The target is a 105-residue segment of the transposon Ty3-G Gag-Pol polyprotein from Plakobranchus ocellatus. Its binding site runs along a helix and the loops at either end, with a second helical patch nearer the C terminus. The binder is an 83-residue miniprotein with two helices.

Target sequence: MSIETEALKLPTFWTTCPSAWLAQTEAQFALHEITADETKYYHVVAALEAATASRSLAVFCSPPPTCKYGAIKSFLTDAYGLSEAEKAAMLLDIKAKELGDSKPL

Starting binder: SALERRKRRLRREIREELRGLYAAHEVQQRELGAFEEVVRKGGSSEELARVVRRYREASRALERHAARLLRLADELRAARAAQ

Modelled complex:
Amino acid sequence: MSIETEALKLPTFWTTCPSAWLAQTEAQFALHEITADETKYYHVVAALEAATASRSLAVFCSPPPTCKYGAIKSFLTDAYGLSEAEKAAMLLDIKAKELGDSKPL
Amino acid sequence: SALERRKRRLRREIREELRGLYAAHEVQQRELGAFEEVVRKGGSSEELARVVRRYREASRALERHAARLLRLADELRAARAAQ
């Protein structure tokens, strides 16, 4: 029975790889034919509440009147960073410190 | 129709890529936990290097699946708009 395809539930937001999370979210919206801006926005908010309740609450309190989904996408991109190179550099920084070398992230 | 067969194929491919993406995410999260454990216990640089390598491999897999998902989602939306 396909009743569950009408009730999309996104996985909890991935703070360590937000671009991958957003990609799967776009794909889920395509699969479920979700096109309305406000519907997309509230799906994303629900996923944020599971992971970052205090921060998601702040974003939720002052949404723009239109383009809510676009605005929250931009916020997540800016707040959590998109660069895998930056994240890999953070993990490799411990190795560089062991060699006495410091590099920017 | 050809269009309907194309849409069915795209949905199937998206589901396959989603499974791959979620599997890669599980590996990435496991390696992040392993990294934190090695740091907490004061592990060797060799242990850290192994964990970082596996984390990077999982992260690259995530990127590949994510790129394919964005393309497939765009293709599915375009196929629907062509009706």
């Amino acid at each position: 029975m396909s009743i569950e395809t009408e009730a999309l539930k996104l996985p909890t937001f991935w703070t360590t790889c937000p671009s991958a999370w957003l990609a799967q979210t776009e794909a889920q919206f395509a699969l479920h034919e979700i096109t309305a801006d406000e519907t997309k926005y509230y799906h994303v908010v629900a996923a944020l509440e599971a992971a970052t309740a205090s921060r998601s609450l702040a974003v939720f309190c002052s949404p723009p009147p239109t383009c809510k989904y676009g605005a929250i996408k931009s916020f997540l991109t800016d707040a959590y960073g998109l660069s895998e190179a930056e994240k890999a550099a953070m993990l490799l920084d411990i190795k560089a410190k062991e060699l006495g070398d410091s590099k920017p992230l | 129709s050809a269009l309907e067969r194309r849409k069915r194929r795209l949905r199937r491919e998206i589901r396959e890529e989603l499974r791959g993406l979620y599997a890669a995410h599980e590996v990435q999260q496991r390696e992040l936990g392993a990294f934190e454990e090695v740091v907490r216990k004061g592990g060797s640089s060799e242990e850290l290097a192994r964990v970082v390598r596996r984390y990077r491999e999982a992260s690259r897999a995530l990127e590949r699946h994510a790129a394919r998902l964005l393309r497939l989602a765009d293709e599915l939306r375009a196929a629907r708009a062509a009706q």

Every structure and outcome here is computed, so better and worse describe predictions rather than measured affinities.

At the start, the binder's first helix lies against target Trp14, Thr16, Gln24, Gln28 and Leu31. Its second follows the target from Cys17 to Glu33 and also reaches Leu92. Each mutant is made from, and compared with, the best design so far, which we call the baseline.

So, is L21S/E63Y bad news for binding? No, the predicted news is neutral. Binder Leu21 rests against target Trp14 and Gln24, which the small serine only grazes. Binder Tyr63 brushes the region around target Ser19, where glutamate had no stable contact. New packing by binder Leu18, Tyr22 and Leu62 may make up for the lost leucine. The baseline stays.

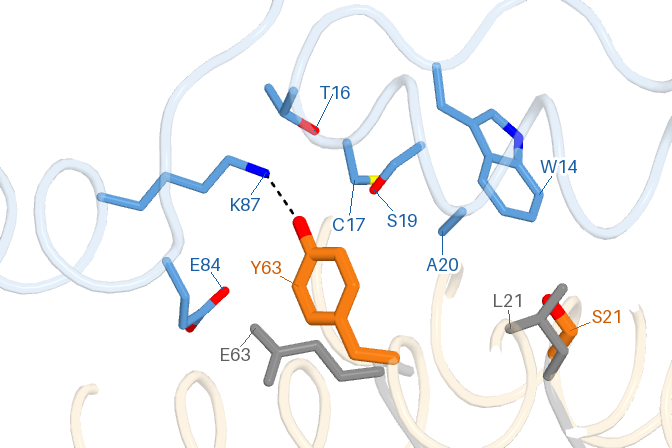
L21S/E63Y near target Trp14, Ser19 and Ala20, with old side chains gray, new ones orange and target residues blue. These views use one predicted model apiece and draw its polar contacts as dashes; the text counts only contacts that most of the models share.

What would you expect L18Q/S45A to do to binding strength? The prediction is that it weakens it, so we discard the pair. In the first helix, Leu18 packs against target Gln24, whereas glutamine turns to hydrogen-bond with target Gln28. Binder Tyr22 loses its own bond to that residue, Leu62 leaves target Ala20, and Arg80 loses its salt bridge to target Glu33. Binder Ala45 merely skims target Leu99. A polar side chain at 18 may unsettle the interface, though neither swap is tested alone.

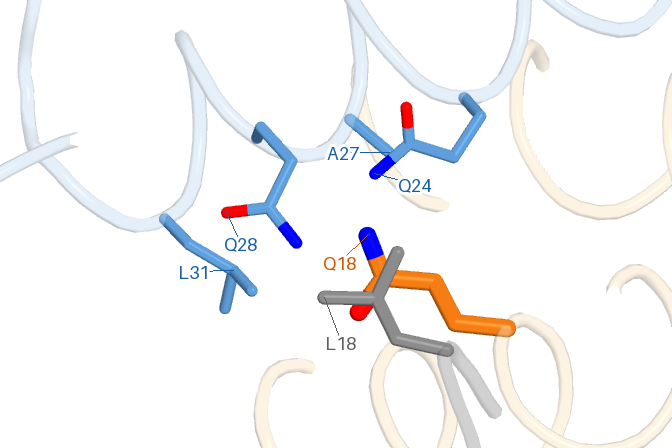
L18Q beside target Gln24, Ala27, Gln28 and Leu31.

How does S45F/A49L affect recognition of the target? Predicted recognition improves. Neither small original residue in the second helix holds a contact. Now binder Leu49 packs against target Leu92, while Phe45 lightly touches Leu92, Lys95 and Leu99. Binder Ser59 also gains a hydrogen bond to target Glu84. Larger hydrophobic side chains plausibly reach this patch better, but the credit belongs to the pair, which enters the baseline.

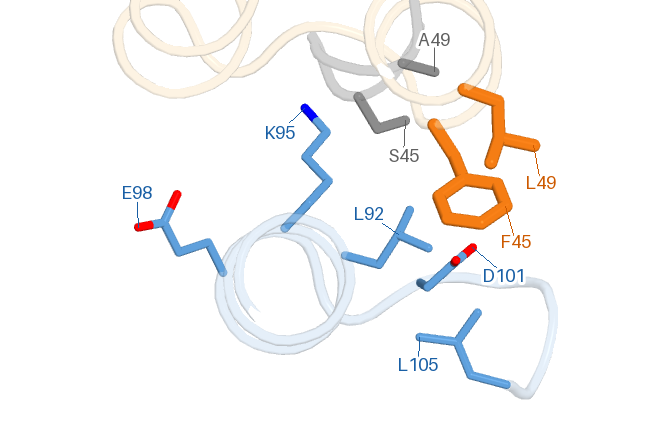
S45F/A49L with target Leu92, Lys95 and Glu98.

Does H25I/Y55N favour binding or disfavour it? Neither, by the calculation. Isoleucine at binder position 25 leans on target Trp14 just as histidine does, suggesting that the imidazole is dispensable. Binder Asn55 trades tyrosine's faint contacts with target Glu84 and Lys87 for packing on Ala85, while binder Arg56 and Leu62 lose some packing. Neither swap is kept.

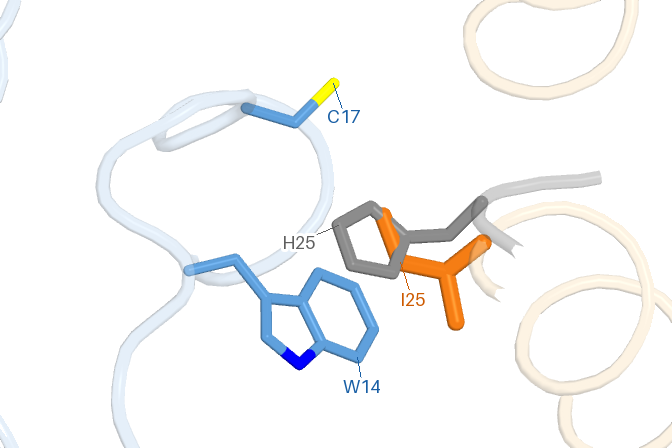
H25I beside target Trp14 and Cys17, with the old binder superimposed on the new pose.

Is L18F/R80I trouble for binding? No, predicted binding holds about level. Binder Phe18 keeps leucine's contact with target Gln24 and spreads across Ala27, Gln28 and Leu31, so there is room for a ring. Binder Ile80 still touches target Glu33 but cannot make arginine's hydrogen bond to the Ala30 backbone. Binder Arg11 gains a salt bridge to Glu33. Gains and losses may cancel, and the baseline stands.

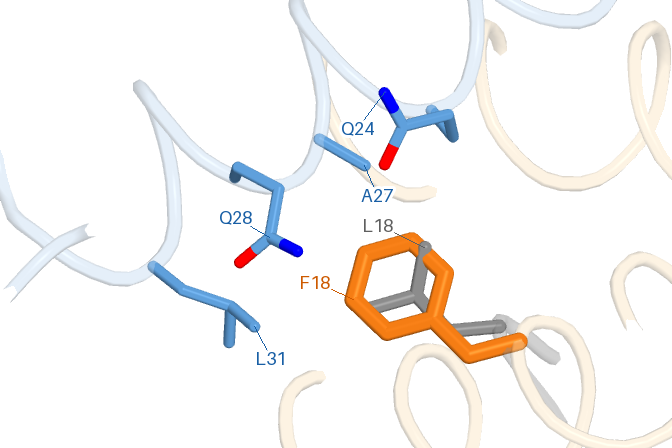
L18F against target Gln24, Ala27, Gln28 and Leu31.

What should G43M do to the strength of binding? Probably nothing, the model says. This glycine in the binder's loop hardly reaches target Lys95, while methionine settles against Leu99. Binder Phe45 picks up target Lys103, but Ser59 loses its hydrogen bond to target Glu84. The extra packing brings no net gain, and glycine stays.

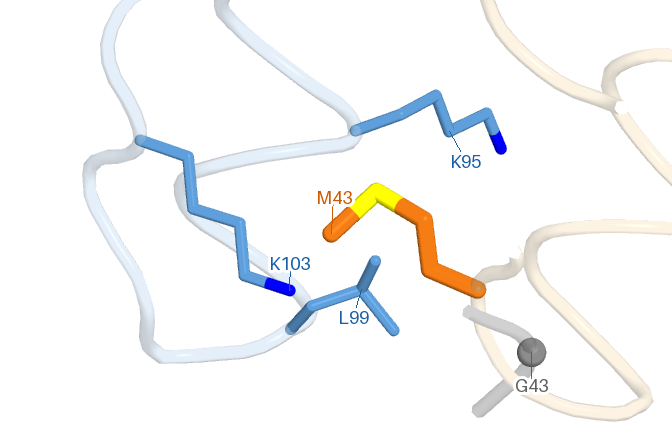
G43M near target Lys95, Leu99 and Lys103.

Can R11K/S59R change how well the binder recognises the target? Predicted recognition looks essentially the same. Binder Lys11 lies on target Leu31 as arginine does, both offering a long aliphatic stem. Binder Arg59 gives up serine's hydrogen bond to target Glu84 and forms no salt bridge in return, only skimming Thr16, Cys17 and Glu84. That bond appears expendable, and the baseline is unchanged.

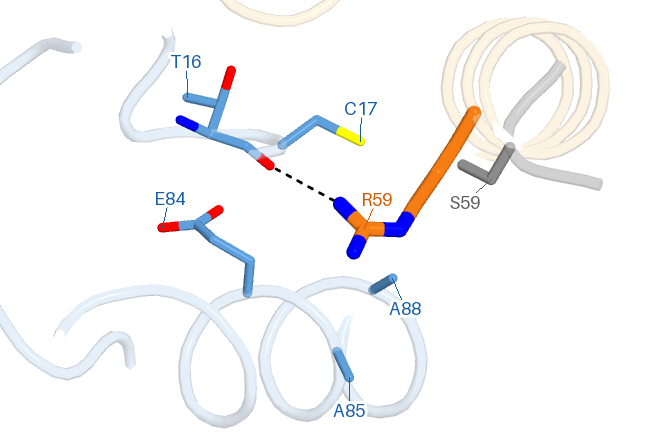
S59R near target Thr16, Cys17 and Glu84.

Is binding favoured or disfavoured by F35Q/L48K? Favoured, according to the prediction, and this mutant becomes the baseline. Binder Phe35 packs against target Leu91, and binder Leu48 against target Lys95, yet neither polar replacement keeps a stable contact. Binder Arg56 and Ser59 lose their partners too. The contacts do not explain this gain. Polar residues may simply suit these positions if they face solvent, but we cannot separate the two swaps.

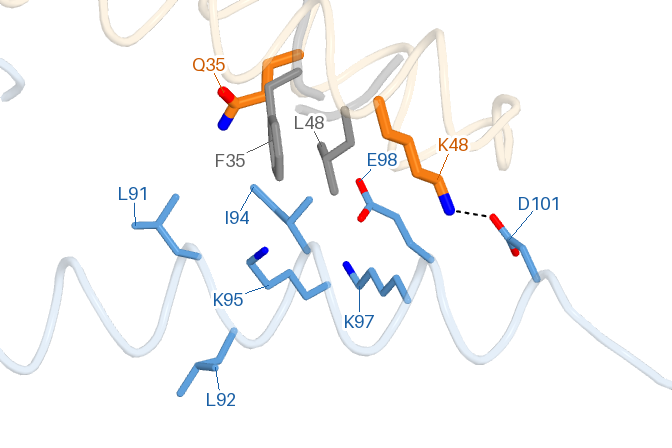
F35Q/L48K with target Leu91, Leu92, Ile94 and Lys95.

Does R15F/V52A spell bad news for binding? No, the computed result is neutral. Binder Phe15 covers target Leu31 as arginine does, suggesting that this contact needs carbon surface more than charge. Binder Ala52 loses valine's slight touch on target Ile94, and Arg11 gains a hydrogen bond to the backbone of target Leu31. We keep the baseline.

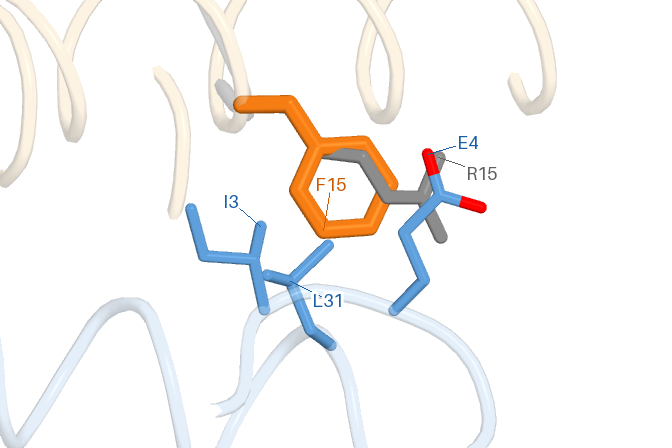
R15F with target Ile3, Glu4 and Leu31.

What would you expect of L21M/K48R? Probably no change in predicted strength. Binder Met21 preserves leucine's packing on target Trp14 and Gln24 and extends to Ala20, as a flexible hydrophobic chain can. Binder Arg48 just brushes target Leu91 and Leu92, where lysine holds no contact. The extra reach earns neither a place.

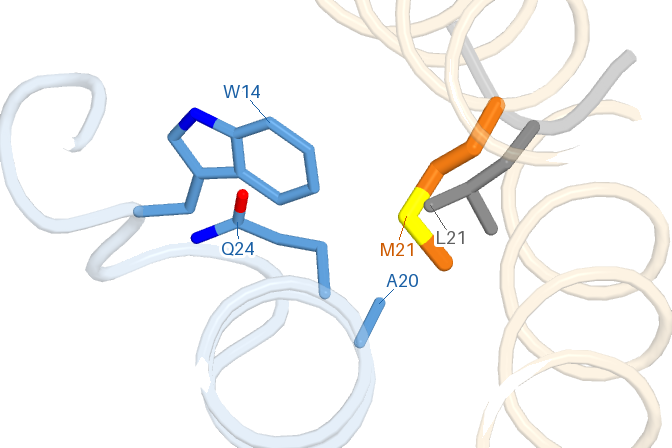
L21M against target Trp14, Ala20 and Gln24.

What effect does V39M have on recognition? Essentially none is predicted. In these models, neither valine nor the longer methionine at this first-helix position engages the target consistently, which may be why length makes no difference. Valine stays.

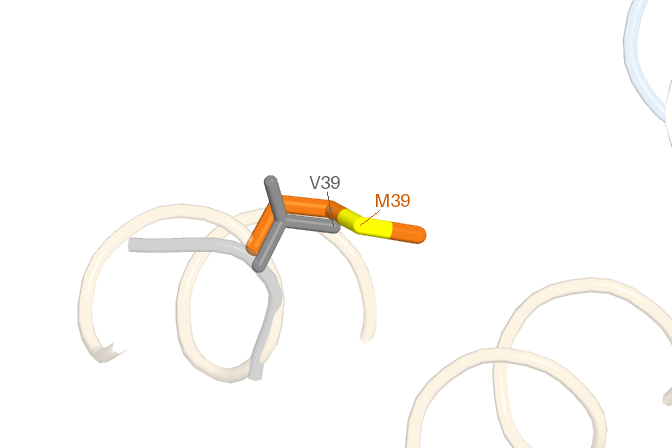
V39M, with the old binder superimposed on the new pose and no target residue close enough to draw.

Does Q28A/A73R help binding or hinder it? Neither, it seems from the model. Alanine removes the hydrogen bond from binder Gln28 to target Thr16. In the second helix, Arg73 replaces a glancing alanine with packing on target Glu26 and Ala30 and a salt bridge to Glu26, while binder Leu70 loses its hold on that glutamate. Even with new packing by binder Leu32, Val39 and Phe45, the trade looks even, and the baseline remains.

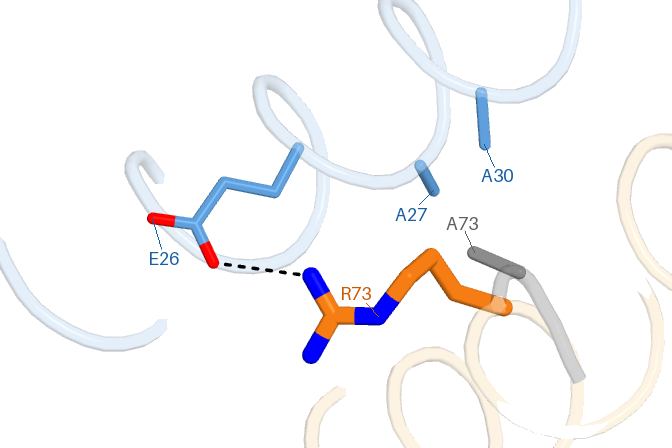
A73R beside target Glu26, Ala27 and Ala30.

Should we worry about K48E/R80Q? No, predicted binding is about the same. Binder Glu48 forms a salt bridge with target Lys95, which lysine cannot do. Binder Gln80 keeps arginine's hydrogen bond to the target's Ala30 backbone but loses the bridge to Glu33. The pose shifts, and binder Arg11 pairs with Glu33 instead, perhaps compensating. Neither swap goes forward.

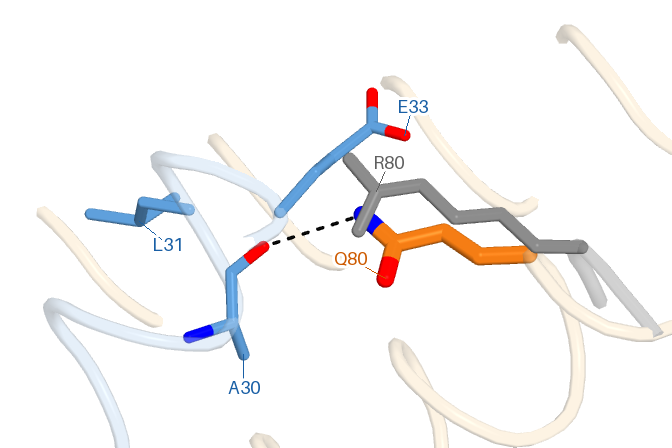
R80Q with target Ala30, Leu31 and Glu33.

What might H25F do to binding strength? Probably nothing, going by the prediction. Binder Phe25 rests on target Trp14, as histidine and isoleucine do. The tryptophan seems content with any of these bulky neighbours, so histidine stays.

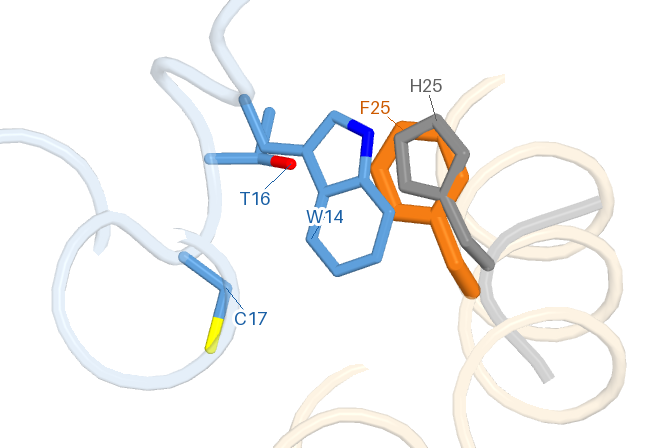
H25F beside target Trp14, Thr16 and Cys17.

How does recognition fare with F45H/L49N? It looks essentially unchanged in the model. Binder Phe45 and Leu49 arrived with an improvement, but in the present baseline neither holds a stable target contact, and nor do their polar replacements. A residue's value evidently can depend on the design around it. The baseline stands.

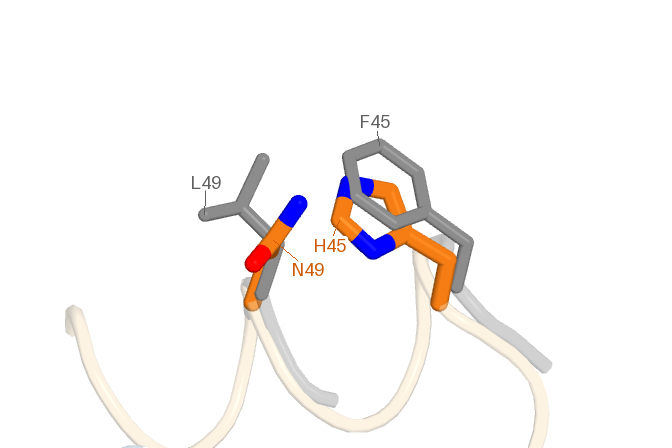
F45H/L49N, with the old binder superimposed on the new pose and no target residue close enough to draw.

Would Y22W/K48H favour or disfavour binding? Neither, as computed. Binder Trp22 keeps tyrosine's packing on target Trp14 but loses its contact with Gln24 and its hydrogen bonds to target Gln24 and Gln28. Binder His48, like lysine, finds no lasting partner. Covering the target's tryptophan may matter more than those bonds, and the baseline is retained.

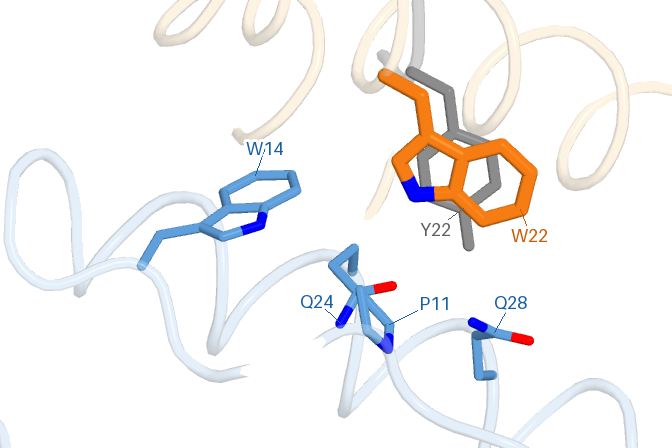
Y22W among target Pro11, Trp14, Gln24 and Gln28.

Is Q28F bad news for binding? No, good news: predicted binding rises. Binder Gln28 hydrogen-bonds to target Thr16, whereas phenylalanine lays its ring against both Thr16 and Cys17, and binder Leu32 joins in on Thr16. This swap comes alone, so it earns the credit. The alanine mutant also recruited Leu32 without an overall gain, which suggests that the ring's own coverage of this loop is what helps. Phe28 enters the baseline.

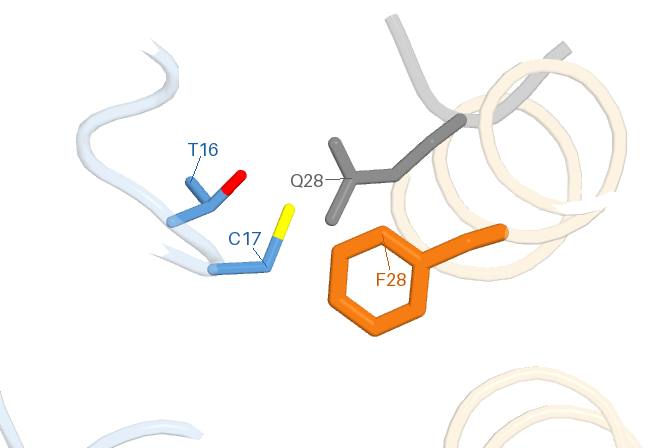
Q28F against target Thr16 and Cys17.

What would you expect K41R/V52S to do? Probably nothing to predicted strength. Binder position 41, in the first helix, and position 52, in the second, have no consistent target contact before or after, so the swaps have little to act on. Neither is kept.

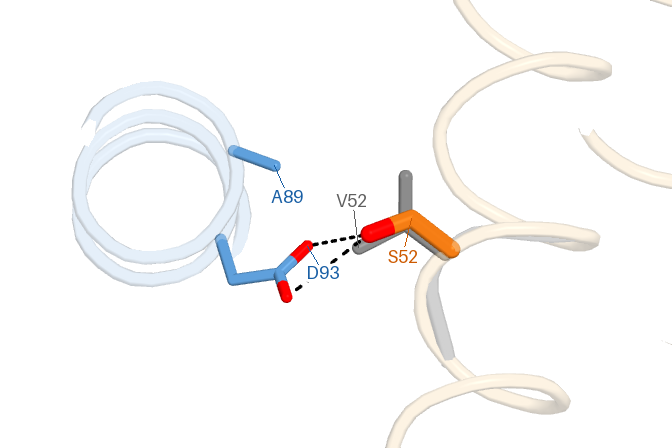
V52S near target Ala89 and Asp93, with the old binder superimposed on the new pose.

The best design overall carries Q28F/F35Q/S45F/L48K/A49L. It is predicted to be far better than the start, with a confidently modelled interface.

Final binder: SALERRKRRLRREIREELRGLYAAHEVFQRELGAQEEVVRKGGSFEEKLRVVRRYREASRALERHAARLLRLADELRAARAAQ

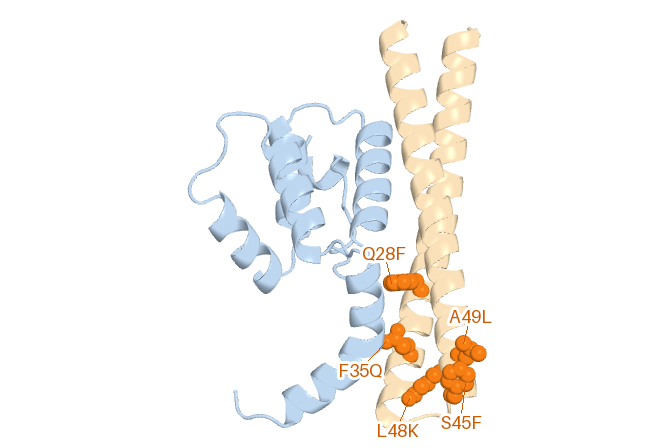
The final complex, with the target pale blue, the binder pale orange and the side chains that differ from the start as orange spheres.

What, then, does this target want? The predictions favour broad packing along the site from its Trp14 to its Glu33. The clearest preference is for phenylalanine at binder position 28, over target Thr16 and Cys17, with binder Leu32 alongside. Binder positions 21, 22 and 25 cover target Trp14 and accept several side chains, mostly bulky ones. Position 18, against target Gln24, takes leucine or phenylalanine, while the carbon-rich side chains at binder 11, 14 and 15 cover target Leu31.

In the binder's second helix, Leu62, Ala66, Leu69, Leu70 and Leu76 line the target helix, and Arg77 and Arg80 pair with target Glu26 and Glu33. Of these, only Arg80 was varied, and it appears replaceable, perhaps because binder Arg11 can step in.

Near the target's C-terminal patch, the predictions favour polar residues at binder 35 and 48, tested together, and in the final model binder Gln35 and Val39 rest on target Ile94. Hydrophobic bulk at binder 45 and 49 helped early but later proved dispensable. The thing to avoid is glutamine at binder 18, at least alongside Ala45, and there is little reason to chase extra salt bridges, since none of the mutants that added one improved the prediction.